Client: My target is a pentapeptide repeat-containing protein from the Bacteroidota/Chlorobiota group: MPYFQSETFERENYTSRFLDTGQYEECVFEQCDFAESDLSSVIFIDCRFSNCNLSLANIHSTAFQNVQFTNCKMLGLIFAECNDFGLSVSFDGCLLDNASFYKLKLKKTIFHRCQLHETDFAEADLAEADFRESDLKGAIFDRTNLQKADFRSASQFSINPELNRIAKAKFSFRSLPGLLYKYGISIEE

The starting design is this 66-residue minibinder: SPDDEEEIQERIRQARKRMRELREQLRELAEGGDNAEAKKAISKALEQIHQELRREIRKYMPERRR

Folding the sequences together gives this model.
């Protein structure tokens, strides 16, 4: 299996010619287009993706071990199908609409300034996750572990407290209505 | 149009729900040779729904949004 270390891939187009399957360690991907690309079984360790488009990429059995995504388009990515050995990711300024993190172990994961519309977090372990400044419109939380998670500056979330573990999760007064959606009430200022 | 967009999102939600149900069935199958054909059928169905999801998301997100 090919091995790449400390390389920078800049402005590459992988929409028809795919990134070689292999192990990428300490690599940087800048302004690369992976839309609908086949990233299956690739191993990323200590990598950074900046300003990349990974929307609808195939990440079946792809490993992400300490990987940072900044300003990336990641629409429809099914992380639930990735190789979750050593799974560690962080997202800053990313578009993650319709992505899935179903049943993944994501304790302390950072989703800073992300758009998470209709993102699937059902049955995930998101204890101590950070959703600050993120937009969670339509995001699905069902039997999700959210203990100590930070929602203080998150917006548009709807979390049924009776179905999710929210002990010690942090909310602002502004964000509290997101816990009351199931009751169909009107909240007025 | 907002109505078209909501219809696409609803189809995405339904496809995701079907995937979730199939994943649960796959998880609940006991290990053993008697389950092999059922696991294969479920995996095939999951692949088909995955393709449907990609098609629907692509309609919602035109080429310039990639």
């Amino acid at each position: 299996m090919p091995y790449f270390q400390s390389e920078t891939f800049e402005r590459e187009n992988y929409t028809s010619r795919f990134l070689d399957t292999g192990q990428y360690e300490e690599c940087v991907f800048e302004q690369c287009d992976f839309a609908e690309s086949d990233l299956s079984s690739v191993i990323f360790i200590d990598c950074r993706f900046s300003n990349c488009n990974l929307s609808l990429a195939n990440i079946h059995s792809t490993a992400f071990q300490n990987v940072q995504f900044t300003n990336c388009k990641m629409l429809g990515l099914i992380f639930a199908e990735c190789n979750d050995f050593g799974l560690s990711v962080s997202f800053d300024g990313c578009l993650l609409d319709n992505a899935s993190f179903y049943k993944l172990k994501l304790k302390k994961t950072i989703f800073h300034r992300c758009q998470l519309h209709e993102t699937d977090f059902a049955e995930a372990d998101l204890a101590e996750a950070d959703f600050r400044e993120s937009d969670l419109k339509g995001a699905i939380f069902d039997r999700t572990n959210l203990q100590k998670a930070d929602f203080r500056s998150a917006s548009q979330f709807s979390i049924n407290p009776e179905l999710n573990r929210i002990a010690k999760a942090k909310f602002s007064f502004r964000s509290l209505p997101g816990l009351l959606y199931k009751y169909g009430i009107s909240i007025e200022e | 149009s907002p109505d078209d967009e909501e219809e696409i999102q609803e189809r995405i939600r339904q496809a995701r729900k079907r995937m979730r149900e199939l994943r649960e069935q796959l998880r609940e199958l006991a290990e053993g040779g008697d389950n092999a054909e059922a696991k294969k059928a479920i995996s095939k169905a999951l692949e088909q729904i995955h393709q449907e999801l990609r098609r629907e998301i692509r309609k919602y997100m035109p080429e310039r949004r990639r």

How does it sit?

Consultant: Two helices lie against a mostly loop-built surface. The first reaches the target's Asn98, Tyr102, Glu118 and Asp120, and the second meets its Glu36, Leu56 and Ile78. All structures and binding outcomes here are computed from modelled interfaces, not measured. Each trial is compared with the parent, the best design so far.

Client: The first trial changes the binder's Arg66 to Asp. That terminal arginine forms a salt bridge with the target's Asp33.

Consultant: The mutation is predicted to be neutral. The pose shifts and the aspartate finds no lasting partner, so that bridge seems dispensable. The parent stays.

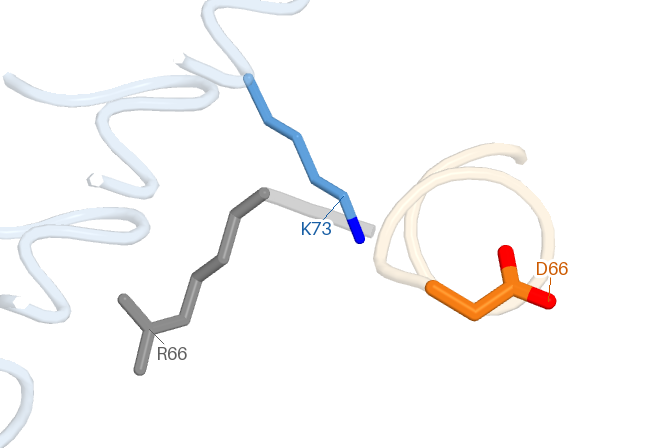
Arg66 to Asp near the target's Lys73, with the old binder overlaid on the new pose, the old side chain gray, the new one orange and target residues blue. Each close-up shows one of several predicted models, with close polar atoms joined by dashes; some don't hold up in repeat predictions, and the text doesn't count them.

Client: What about Arg23 to Tyr, in the first helix, where the arginine rests against the target's Tyr102?

Consultant: That is predicted to be beneficial and gives a new parent. The tyrosine packs against the target's Glu81 and hydrogen-bonds to it. The binder's Gln9, Met19 and Glu24 also gain contacts with the target's Asn98, Ile78 and Lys103, respectively, so the whole helix may be seated better.

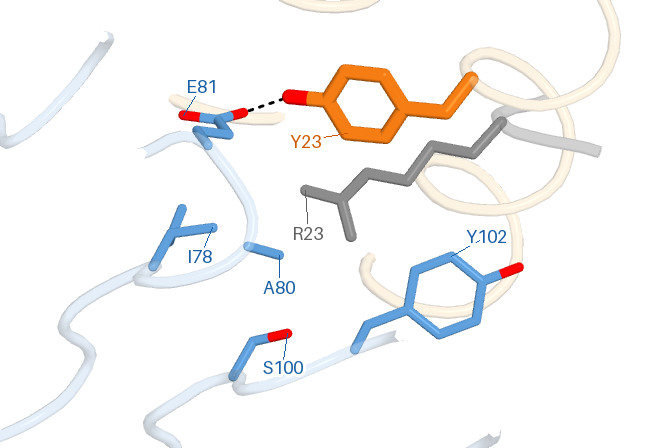
Arg23 to Tyr, with the target's Ile78, Glu81 and Tyr102.

Client: One turn along, Arg27 lies near the target's Lys103, another positive charge. What does Arg27 to Gln do?

Consultant: It comes out neutral in the prediction and is not kept. Glutamine hydrogen-bonds to Lys103, but the binder's Glu24 loses its salt bridge to that lysine, perhaps cancelling the gain.

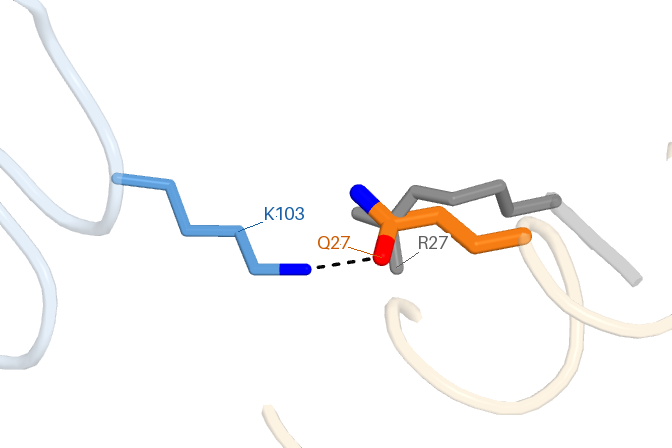
Arg27 to Gln beside the target's Lys103.

Client: In the second helix, Arg58 packs against the target's Glu36 and pairs with its charge. And Arg58 to Gln?

Consultant: The predicted effect is strongly deleterious, with no reliable binding arrangement emerging. Glutamine can hydrogen-bond but has no charge, which suggests the salt bridge is an anchor.

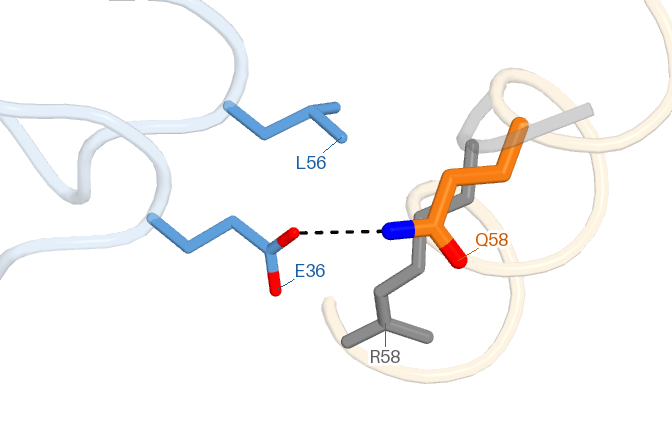
Arg58 to Gln, with the target's Glu36 and Leu56.

Client: Next is Arg16 to Glu. This first-helix arginine hydrogen-bonds to the target's Asn98 and Glu118 backbone, and lies against its Asp120.

Consultant: This is predicted to be highly deleterious, and the binder cannot be placed with confidence. A shorter, negative side chain probably cannot replace those hydrogen bonds and is repelled by the acidic patch.

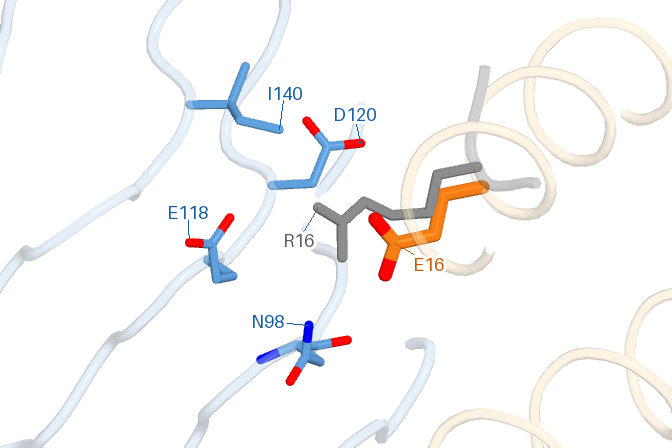
Arg16 to Glu among the target's Asn98, Glu118 and Asp120.

Client: Suppose we combine Arg20 to Glu with His50 to Asn. Arg20 touches the target's Tyr102 and forms a salt bridge with its Asp120. His50, in the second helix, packs and hydrogen-bonds with the target's Glu81.

Consultant: Together they are predicted to be deleterious. The glutamate still meets Tyr102 but puts a negative charge beside Asp120, while the asparagine only grazes the target's Ile78 and Glu81. Either could account for the setback.

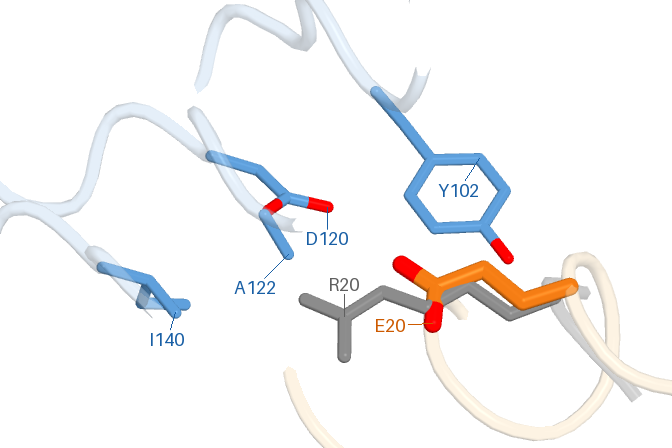
Arg20 to Glu, with the target's Tyr102 and Asp120.

Client: Returning to the arginine near the target's Lys103, how does Arg27 to Tyr fare?

Consultant: The prediction is deleterious. The tyrosine holds no stable contact, and the binder's His50 shifts its packing from the target's Glu81 to Ile78. As with glutamine, removing the like charge brings no gain, but the contacts don't clearly explain the loss.

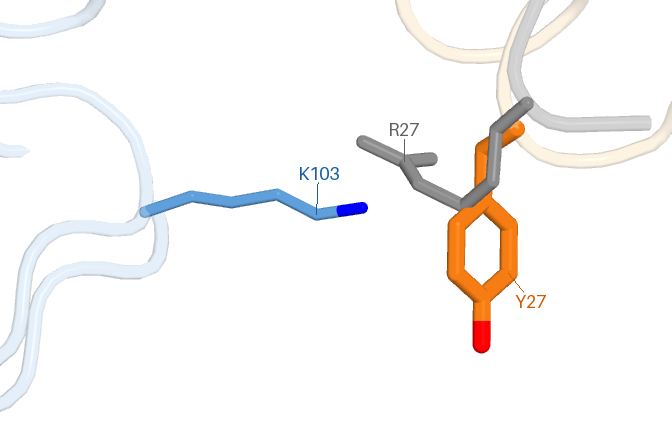
Arg27 to Tyr beside the target's Lys103.

Client: Now take Arg13 to Ala with Arg64 to Glu. Arg13, in the first helix, forms a salt bridge with the target's Glu118, and Arg64, in the tail, forms one with its Glu36.

Consultant: The pair is predicted to be deleterious. Neither replacement engages the target, the pose moves, and the binder's Arg16, Met19 and Tyr23 each lose an interaction. Giving up two bridges probably loosens the fit, though their shares cannot be separated.

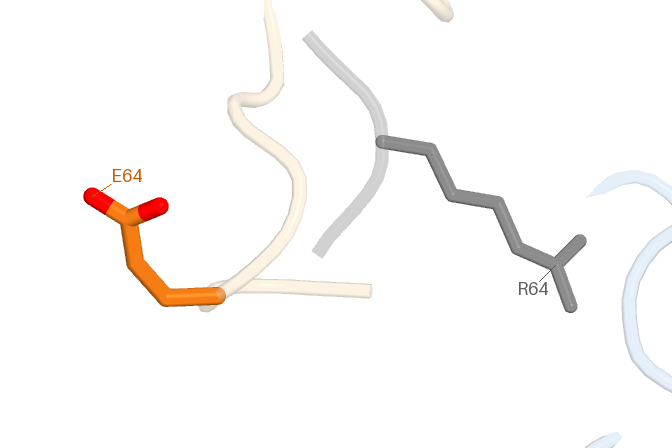
Arg64 to Glu, with the old binder overlaid on the new pose and no target residue near enough to draw.

Client: Arg54, in the second helix, only brushes the target's Leu56. What happens with Arg54 to Trp?

Consultant: A large deleterious effect is predicted, with no trustworthy pose. The light contact hardly explains that. Perhaps a rigid, bulky ring cannot fit where a flexible, charged chain does.

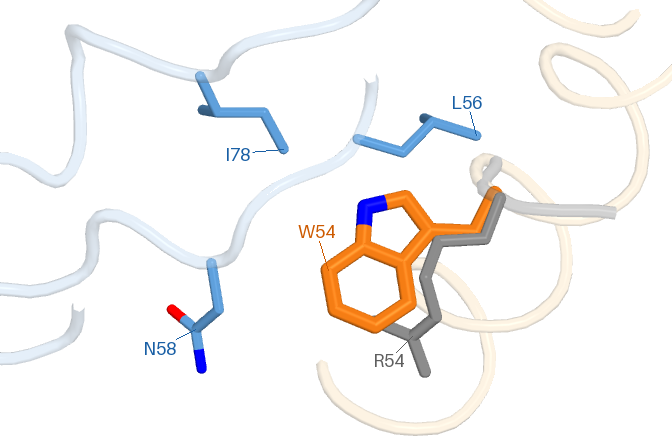
Arg54 to Trp, with the target's Leu56, Asn58 and Ile78.

Client: And Ile12 to Val with Arg13 to Leu? Ile12 sits against the target's Asn98, next to Arg13 and its bridge to the target's Glu118.

Consultant: These are predicted to be strongly deleterious, leaving the binder's placement uncertain. Valine offers less packing and leucine cannot pair with an acid. Both trials that remove Arg13 lose ground, but each includes a second mutation.

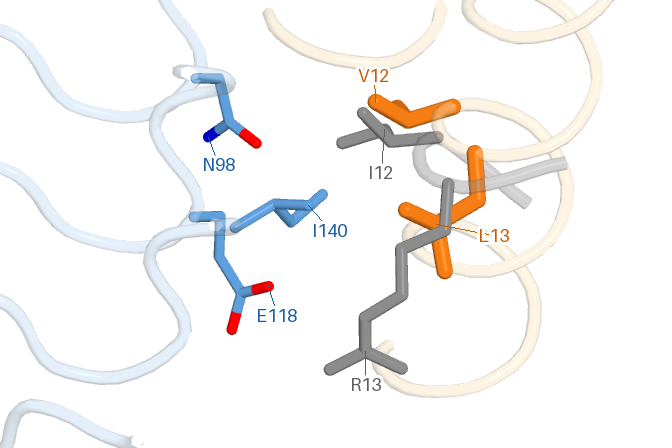
Ile12 to Val and Arg13 to Leu, with the target's Asn98, Glu118 and Ile140.

Client: Consider Arg16 to Gln with Arg20 to Val. Between them, these arginines contact the target's Asn98, Tyr102, Glu118 and Asp120.

Consultant: No dependable complex emerges, and the pair is predicted to be severely deleterious. Position 16 may need arginine's reach and charge, as the glutamate trial also suggests, but valine could contribute because it cannot hydrogen-bond to Asp120.

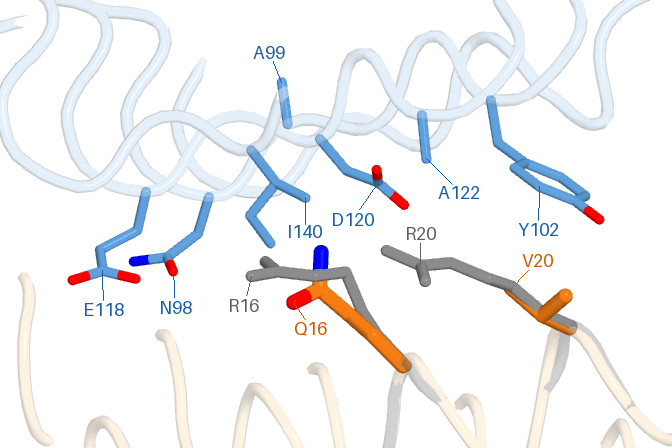
Arg16 to Gln and Arg20 to Val, overlaid on the parent's pose, with the target's Asn98, Tyr102, Glu118 and Asp120.

Client: What about Tyr23 to Arg with Met61 to Ile? Tyr23 engages the target's Glu81, and Met61, just past the second helix, covers its Leu56 and Leu75.

Consultant: The combination is predicted to be deleterious. In a shifted pose, the arginine meets the target's Tyr102 and bridges to its Asp120, while the isoleucine retains only Leu75. The binder's Gln9 also loses its contacts. Undoing the beneficial tyrosine probably matters, and the shorter isoleucine may too.

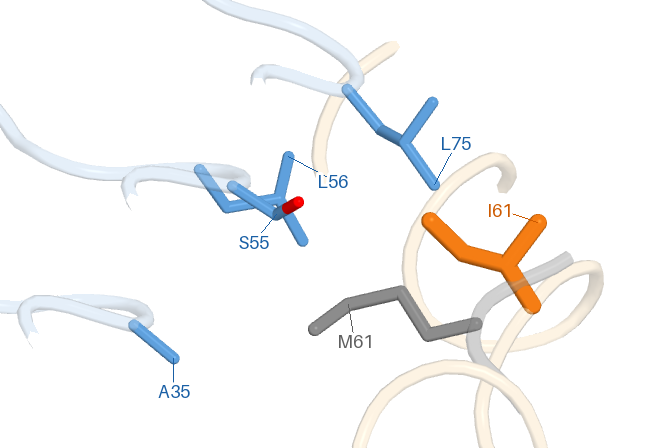
Met61 to Ile, with the target's Leu56 and Leu75.

Client: Here is Arg20 to Asn alone, replacing the arginine that meets the target's Tyr102 and bridges to its Asp120.

Consultant: This mutation is predicted to be beneficial and joins Tyr23 in the parent. Asparagine keeps the Tyr102 contact and hydrogen-bonds to Asp120, although the binder's Tyr23 and His50 stop packing on the target's Glu81. A compact hydrogen-bond donor may fit better here, and positive charge appears unnecessary.

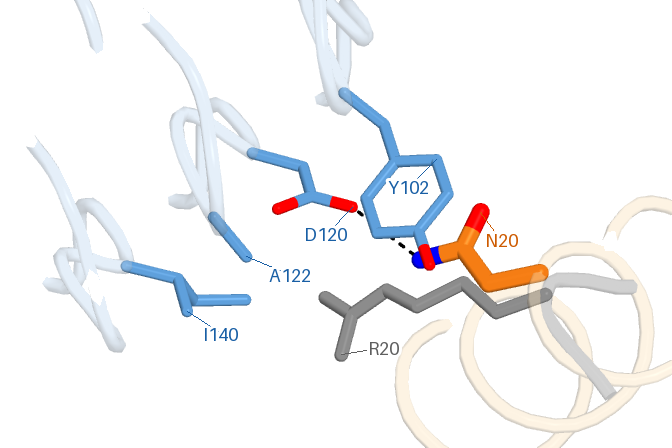
Arg20 to Asn, with the target's Tyr102 and Asp120.

Client: Then comes Asp34 to Gly with His50 to Val. Asp34, in the loop between the helices, has no regular target contact, and His50 now just skims the target's Ile78 and Glu81.

Consultant: The prediction is beneficial, so both are carried forward. Valine packs against Ile78, and glycine stays clear of the target. The binder's Tyr23 regains its packing on Glu81, and its Arg54 forms a salt bridge there, though Arg16 and Arg54 each lose a hydrogen bond to the target's backbone. Better hydrophobic fit is a plausible cause, but glycine might also ease the turn.

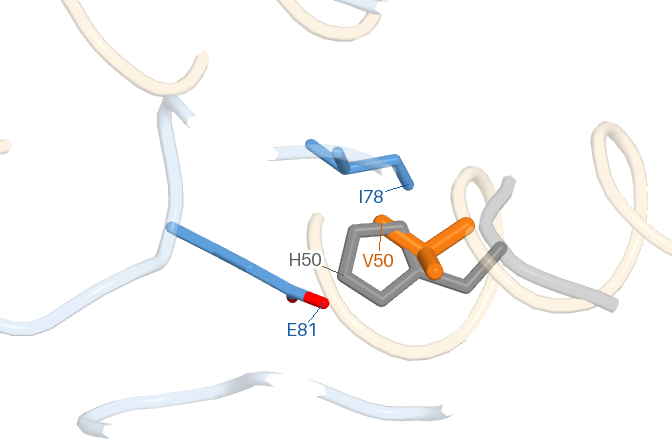
His50 to Val, with the target's Ile78 and Glu81.

Client: And Ile8 to Val with Asn35 to Gln? Neither residue, in the first helix and connecting loop respectively, stays in touch with the target.

Consultant: They are predicted to be neutral and are not kept. Neither new side chain makes a lasting contact, as suits conservative changes outside the interface.

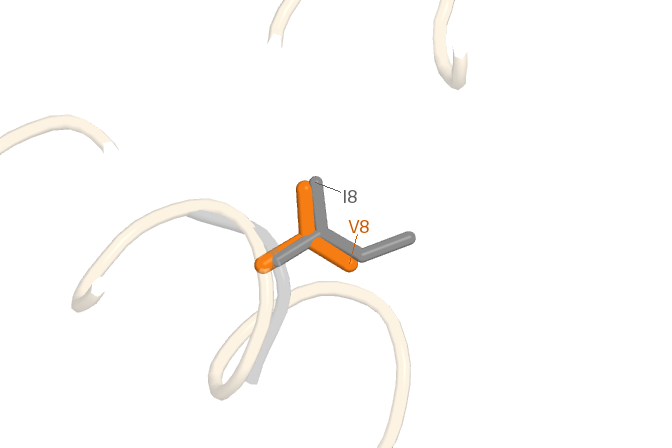
Ile8 to Val, with no target residue near enough to draw.

Client: Which design is best overall?

Consultant: The one carrying Arg20 to Asn, Arg23 to Tyr, Asp34 to Gly and His50 to Val. It has a confidently modelled interface and is predicted to bind far better than the start: SPDDEEEIQERIRQARKRMNELYEQLRELAEGGGNAEAKKAISKALEQIVQELRREIRKYMPERRR

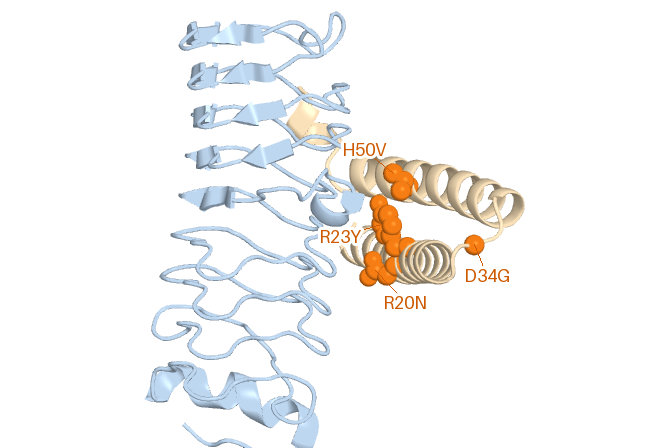
The final complex, with the target pale blue, the binder pale orange and side chains that differ from the start as orange spheres.

Client: So what does this target want from a binder?

Consultant: The predictions favor arginines facing its acidic residues: binder position 16 at Asp120, 58 at Glu36, 54 at Glu81 and, less certainly, 13 at Glu118. They favor asparagine at 20, donating a hydrogen bond to Asp120, and tyrosine at 23 against Glu81.

In the best model, the binder's Met19, Val50 and Leu53 cover the target's Ile78, while its Ile57 and Met61 cover Leu56, so hydrophobic side chains appear to suit those positions. The predictions argue against acids facing the Glu118 and Asp120 patch, glutamine at 58, and aromatic rings at 27 or 54.